# A nanobody against the molybdopterin synthase sulfur carrier subunit

The target is the molybdopterin synthase sulfur carrier subunit from the Terrabacteria group.

Target sequence: MASIRIPNVLRHHTEGARSVTVSASTVGEALEALFKQHPSLRDSLIPKSGDIFEAVNLFLNDTDIGSADRLDTQVSEGDSITILPAMAGG

Starting nanobody, numbered sequentially along the chain: QVQLQESGGGLVQPGGSLRLSCAASGSNFSDYDMGWYRQPPGKQREWVATIFDDGVTYYADSVKGRFAISRDNAKNTVYLQMNDLKPEDTAVYYCNAEGRYDESWGQGTQVTVSS

Backbone model:
Amino acid sequence: MASIRIPNVLRHHTEGARSVTVSASTVGEALEALFKQHPSLRDSLIPKSGDIFEAVNLFLNDTDIGSADRLDTQVSEGDSITILPAMAGG
Amino acid sequence: QVQLQESGGGLVQPGGSLRLSCAASGSNFSDYDMGWYRQPPGKQREWVATIFDDGVTYYADSVKGRFAISRDNAKNTVYLQMNDLKPEDTAVYYCNAEGRYDESWGQGTQVTVSS
């Protein structure tokens, strides 16, 4: 099981939960599991282009995955994925 | 709603240090995720660092190991300690507060790194 840390600006989509636990082998699978549990997050996070990295930064533990393996990044038991809104110009 | 005011910017030589402060006024500062962004000359605003309401921190790769974000909830203030400054760190730095239903930005403070 891995955890997905939810920034405060998005917690109204998760009923206030600071994290959501999912079972997944990649970051992409983890996000799909999150969106299945909380469908309104998909609309908030996925831009029209379909590239989530335009709207957010994603970390696996302390590592920014956007410049590395992105959604194919492997996830192990006990890993933490963090969603950070990082849009230019707010 | 929270209102933000940055301070501490200035001119510094490469390799130098600055500490930015961001004072918040309004309600419930401890409930906000706080962040720093910067806008280099002629470029789009970019994310620098975030400190969550529980104190966990994250950094952009370009500043990791050189910058440190911290918060003092008793003083309603977030800080950005900037060490080993480089010319590419030149930008207007903005403080950001993100709550569940609101977001606020400061007016910005200029940091210039030049010899």

Every structure and outcome here is a computed prediction, with no laboratory measurement behind it.

## Where CDR2 and CDR3 meet the target

Round 1: what does Y58F+R100Y do to the binder? In CDR2, Y58 rests against target F59, T82 and L84 and hydrogen-bonds to T82. In CDR3, R100 touches target H12 and makes a backbone hydrogen bond to it.

Result: the predicted effect is positive, and this design becomes the incumbent, the one to beat. F58 keeps the packing, Y100 lies against target R11 and H12, and both hydrogen bonds disappear. Removing a positive charge near R11 may help, as may a fully nonpolar ring at 58, but the credit cannot be divided.

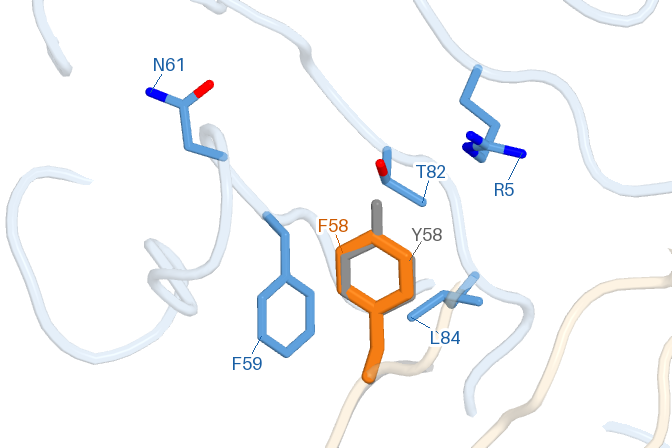
Y58F near target F59, T82 and L84, with the old side chain in gray, the new one in orange and target residues in blue. Each close-up shows one of several predicted models, with close polar atoms joined by dashes; the text goes by what most predictions agree on, which may be fewer bonds.

Round 2: how does F58Y+Y100W fare? F58 sits against target F59, T82 and L84, and Y100 against target R11 and H12.

Result: a large negative predicted effect leaves the incumbent in place. The hydrogen bonds to target T82 and H12 return, and W100 also reaches target G16. These extra contacts do not explain the loss.

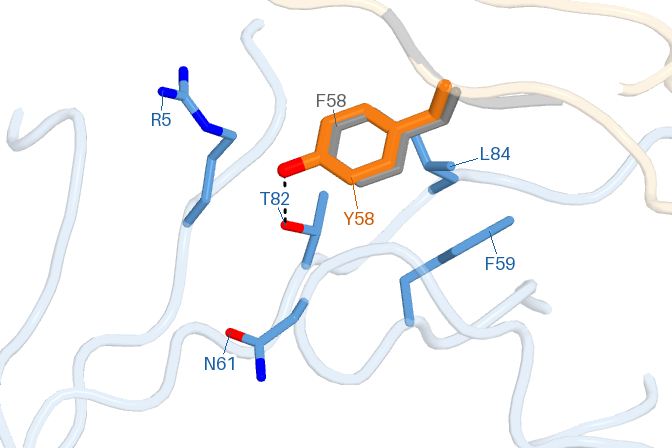
F58Y beside target F59, T82 and L84.

## The loops facing target R5, N8 and R18

Round 3: what comes of D31E+Y59N? In CDR1, D31 hydrogen-bonds to target N8 through its backbone, while binder Y59 only grazes target F59.

Result: the predicted effect is neutral, and neither swap is kept. Both contacts persist, probably because neither depends much on the side chain.

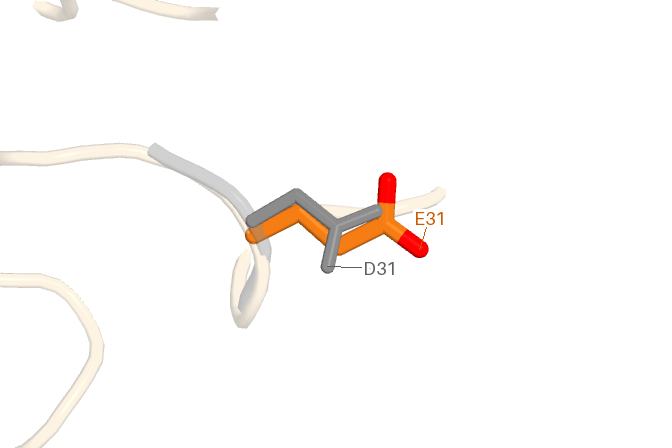
D31E, with no target residue close enough to be drawn.

Round 4: what about V56P+E103K? V56 leans on target R5, and E103 brushes target A88 and G89.

Result: the pair has a positive predicted effect and enters the incumbent. P56 still meets R5, while K103 has no lasting contact with the target. Proline might stiffen CDR2, but the contacts offer no clear explanation, and either swap could be responsible.

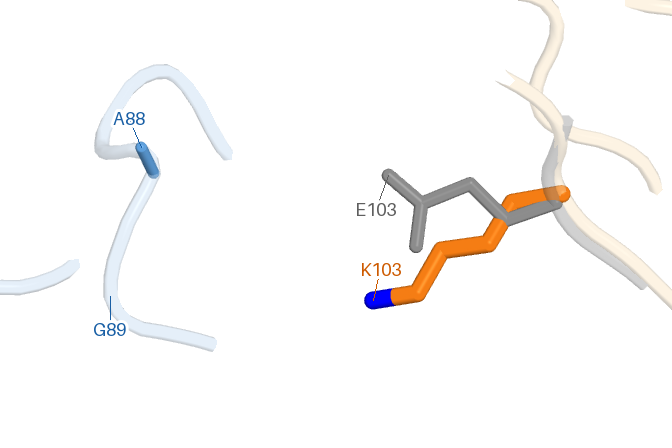
E103K with target A88 and G89.

Round 5: how does P56Y+G99T compare? P56 touches target R5, and G99 lies at the fringe of target N8 and V9.

Result: the predicted effect is strongly negative, so both are dropped. Y56 and T99 have the same partners as before, and binder F58 now touches R5 too. The cost may lie in loop shape, since proline and glycine both have unusual backbone preferences.

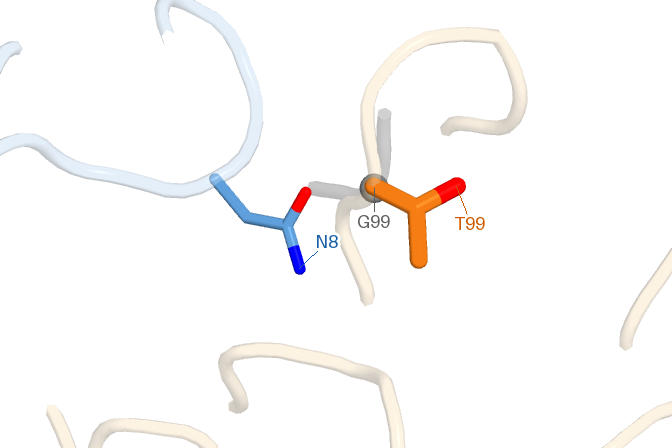
G99T next to target N8.

Round 6: what happens with D53S+G99S? D53 forms salt bridges with target R11 and R18, and G99 skims target N8 and V9.

Result: the incumbent stays, as the predicted effect is negative. S53 hardly reaches the arginines, S99 adds no firm contact, and binder E98 leaves target V9. Losing the charge pairing is a likely cause, though replacing the glycine could also contribute.

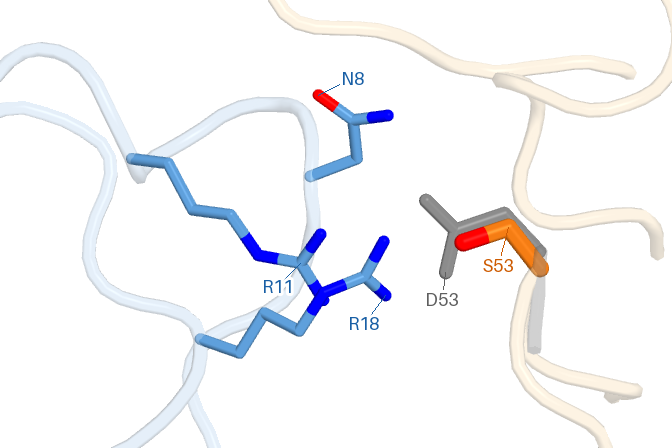
D53S among target N8, R11 and R18.

Round 7: where does D31G+D54V lead? D31 makes its backbone hydrogen bond to target N8, and D54 pairs with target R18.

Result: this predicted effect is negative, and the design is set aside. G31 preserves the backbone bond, but V54 cannot form a salt bridge and only brushes R18. That makes position 54 the likelier culprit, although glycine could also loosen CDR1.

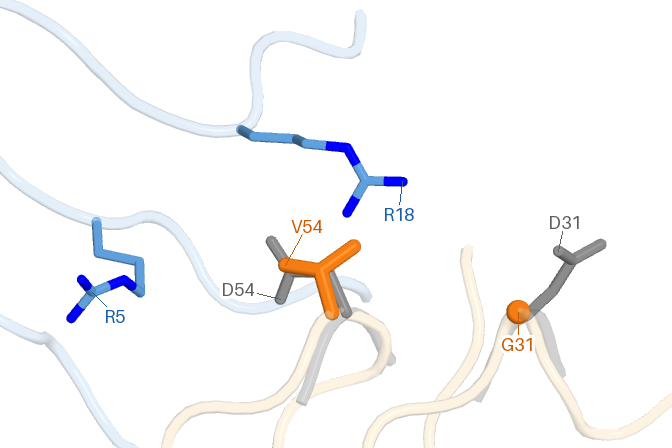
D54V+D31G, shown with target R5 and R18.

## The aromatic residues and binder position 33

Round 8: what does Y32F+F58Y change? Y32 has a glancing contact with target N8, and F58 covers target F59, T82 and L84.

Result: negative is the predicted effect, and the incumbent holds. F32 stays marginal, while Y58 regains its hydrogen bond to T82. Both returns to tyrosine have now lost, hinting that the hydroxyl does not repay the cost of shedding its water, though each came with a second swap.

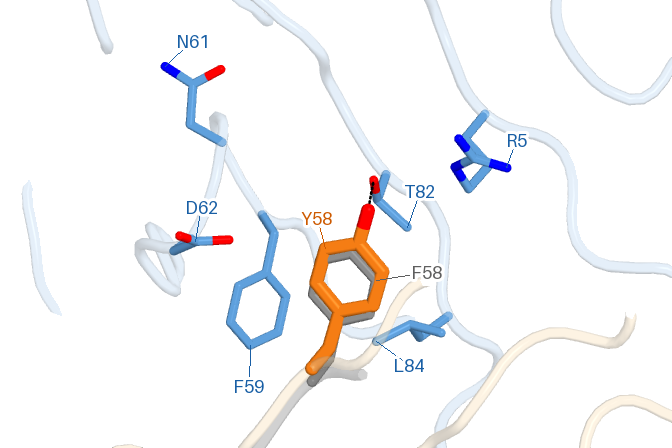
F58Y with target F59, N61, T82 and L84 around it.

Round 9: how does the interface take F52W+D54Q? F52 nestles among target R5, P7, T82 and L84, and D54 forms a salt bridge with target R18.

Result: the predicted effect is negative by a wide margin, and neither is retained. W52 adds target I6, Q54 touches R18 without a charge to pair with it, and binder P56 loses R5. The larger ring may crowd the site, compounding the lost salt bridge.

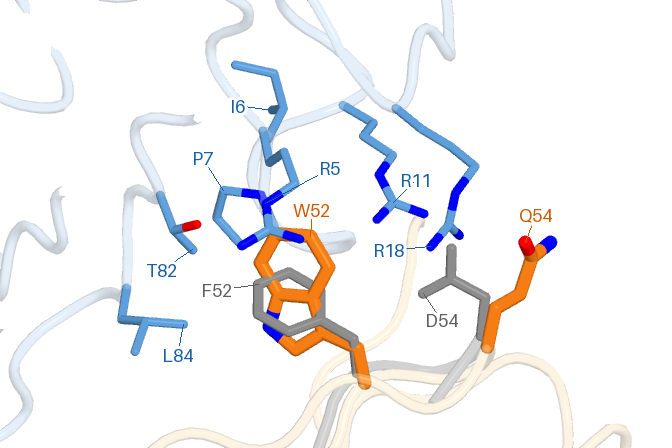
F52W+D54Q facing target R5, I6, P7, R18, T82 and L84.

Round 10: what does Y100F do alone? Y100 lies along target R11 and H12, and its backbone now hydrogen-bonds to target N8.

Result: the predicted effect is essentially nil, so tyrosine stays. F100 makes the same contacts, suggesting that the hydroxyl contributes little in this pose.

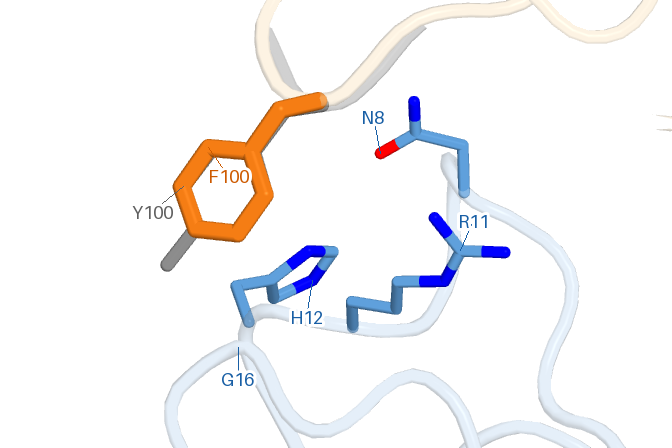
Y100F near target N8, R11, H12 and G16.

Round 11: what follows from D33Q? D33 sits against target N8 and hydrogen-bonds to its backbone.

Result: this single swap has a large negative predicted effect and is discarded. Q33 keeps both interactions, but binder W47 loses target N57, and binder Y100 trades its bond to N8 for one to the backbone of target G16. A longer, uncharged side chain probably fits poorly here, close to the positive target R11.

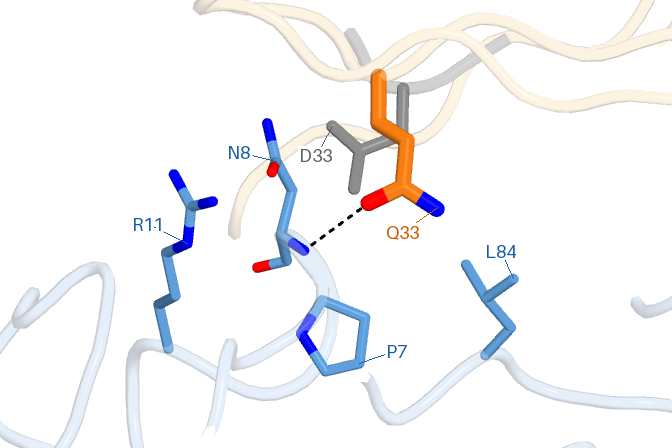
D33Q with target P7, N8, R11 and L84.

Round 12: how does F58W+E98Q perform? F58 contacts target F59, T82 and L84, and E98 rests on target V9.

Result: with a negative predicted effect, the pair is not carried forward. W58 keeps the same partners and Q98 adds target P85, but binder P56 loses target R5 and binder Y100 loses its bond to target N8. The bulkier ring may nudge the binder out of position.

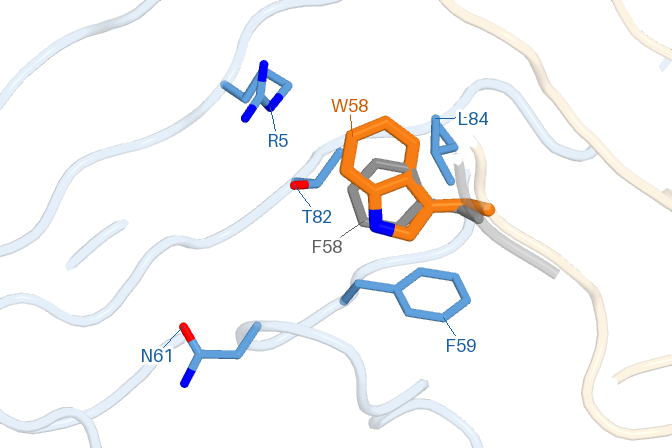
F58W against target R5, F59, T82 and L84.

Round 13: what of D33E+E98N? D33 touches target N8 and bonds to its backbone, while E98 meets target V9.

Result: the predicted effect comes out negative, and the incumbent is unchanged. E33 adds target P7, N98 gains a backbone hydrogen bond to N8, and binder Y100 reaches target G16. However, binder F52, D53 and P56 lose target P7, R11 and R5, respectively. Glutamate keeps the charge, so its extra length may be what disturbs CDR2, though N98 could share the blame.

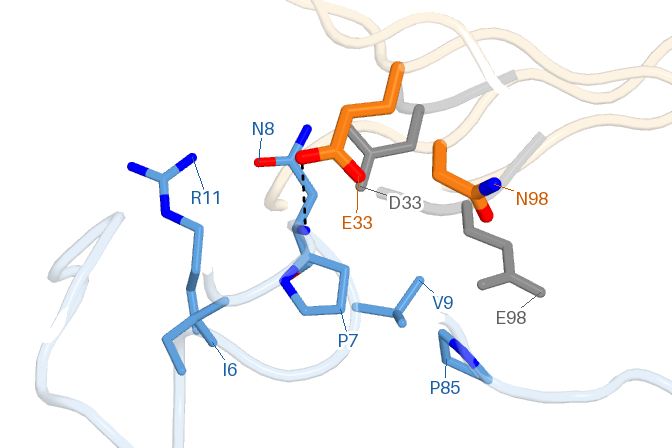
D33E+E98N alongside target P7, N8, V9, R11 and P85.

## The surface around target P7 and L84

Round 14: what does F52H do? The F52 ring spans target R5, P7, T82 and L84.

Result: the predicted effect is sharply negative, and phenylalanine stays. H52 hydrogen-bonds to R5 and still touches L84, but lets go of P7 and T82. A polar bond appears to be a poor substitute for broad nonpolar contact.

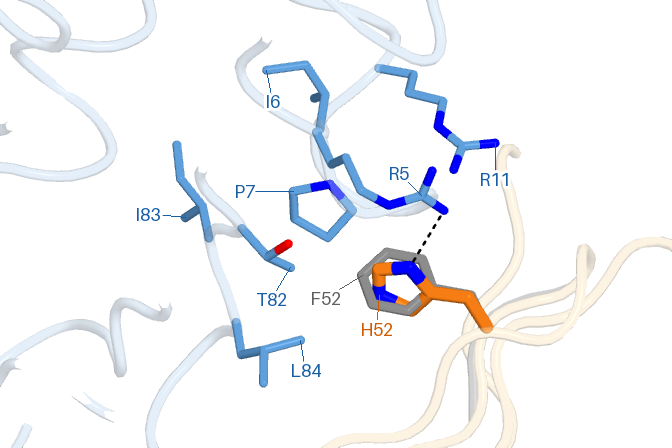
H52 in place of F52, near target R5, P7, T82 and L84.

Round 15: how does Y32L+F52L turn out? Y32 just reaches target N8, and F52 lies among target R5, P7, T82 and L84.

Result: the incumbent remains, since the predicted effect is negative. L32 has no consistent target contact, and L52 only skims R5, T82 and L84. Being hydrophobic seems insufficient at 52 without the ring's shape, though L32 may matter too.

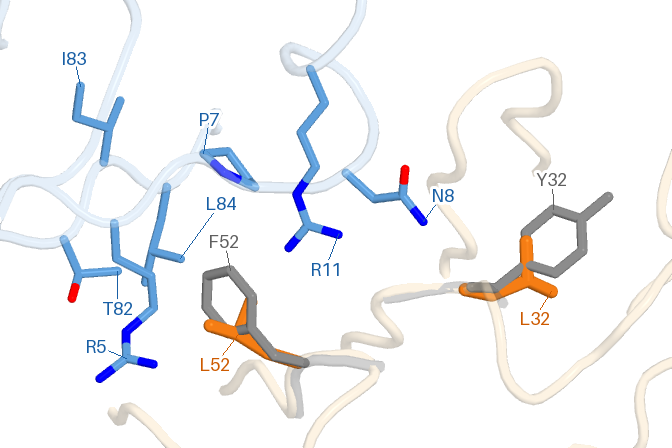
F52L+Y32L with target R5, P7, N8, T82 and L84.

Round 16: what happens under F52I+D54P? F52 holds its place against target R5, P7, T82 and L84, and D54 pairs with target R18.

Result: a heavily negative predicted effect rules the pair out. The modelled binding arrangement is too uncertain to read contacts from. Removing both the ring and the acid, while constraining the backbone with proline, may be more than CDR2 can absorb.

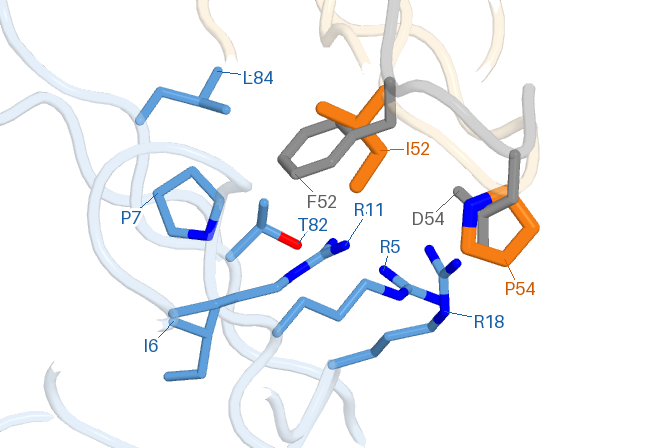
F52I+D54P, drawn with target R5, P7, R18, T82 and L84.

Round 17: what does E98L bring? E98 sets its acidic side chain against the nonpolar target V9.

Result: the predicted effect is positive, making this the new incumbent. L98 settles against target L84 and P85. Binder Y100 leaves target R11 for V9 and bonds to N8 through its side chain instead of its backbone. Binder Y101 gains a hydrogen bond to the backbone of P85, while binder W47 loses target N57. Leucine probably suits this nonpolar surface better than a charged or polar side chain.

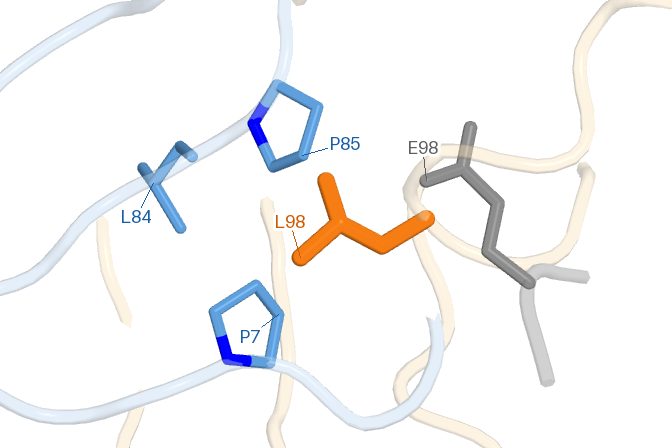
E98L near target P7, L84 and P85, with the old binder laid onto the new pose.

Round 18: how does D33K+F52Y fare? D33 bonds to the backbone of target N8 and now forms a salt bridge with target R11. F52 contacts target R5, P7, T82 and L84.

Result: the predicted effect is strongly negative, and both swaps are dropped. No reliable binding geometry emerges. Lysine would bring a like charge toward R11, and tyrosine would add a hydroxyl to a close-fitting site, so either could be the cause.

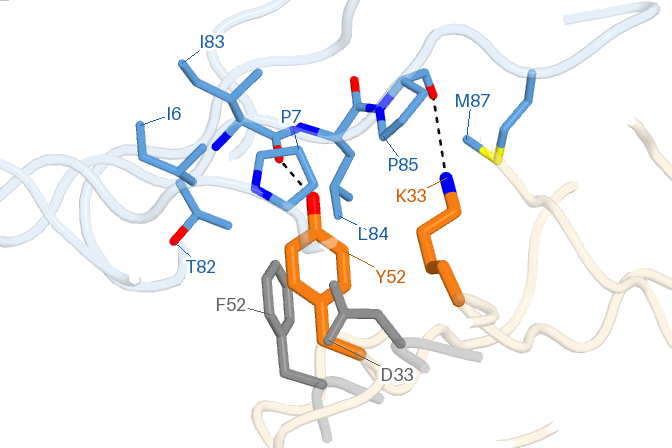
F52Y+D33K, drawn with target P7, T82, L84 and P85.

## What this target wants from a binder

The best design comes from round 17 and carries V56P+Y58F+E98L+R100Y+E103K. Its predicted effect relative to the start is large and positive, and its interface is modelled with confidence.

Final sequence: QVQLQESGGGLVQPGGSLRLSCAASGSNFSDYDMGWYRQPPGKQREWVATIFDDGPTFYADSVKGRFAISRDNAKNTVYLQMNDLKPEDTAVYYCNALGYYDKSWGQGTQVTVSS

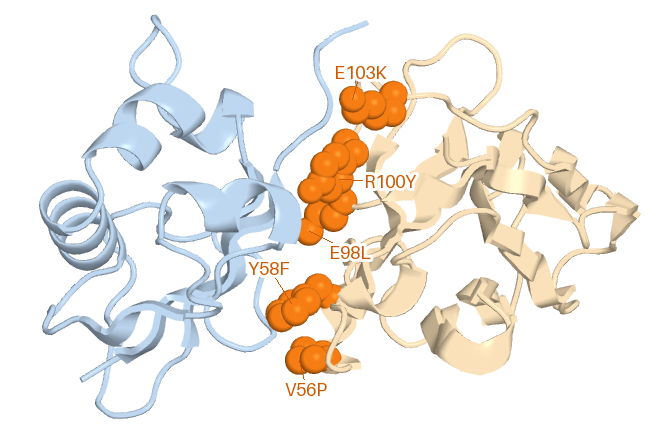
The final complex, with the target in pale blue, the binder in pale orange and side chains that differ from the start as orange spheres.

The predictions favor a nonpolar center around target L84, made of binder F52, F58 and L98 with support from W47 and T50. Phenylalanine is preferred at 52, where every design with a replacement loses, and leucine at 98 helps on its own. The case for F58 rests on paired swaps, as does that for P56, K103 and keeping G99.

Beside that center, the predictions favor aspartates at binder positions 33, 53 and 54, facing target R11 and R18, with D33 also bonding to the backbone of target N8. Position 100 takes tyrosine or phenylalanine, though they were compared only before E98L. In the final model, binder Y37, R45, Y101 and W105 also gather around target M87.

The changes to avoid, by these predictions, are lengthening the side chain at 33, removing the acids that face the arginines and replacing F52. Designs with tryptophan at 52, 58 or 100 also lose, each alongside another swap. An added hydrogen bond or contact is not enough reason to keep a swap, since several losing designs gain one.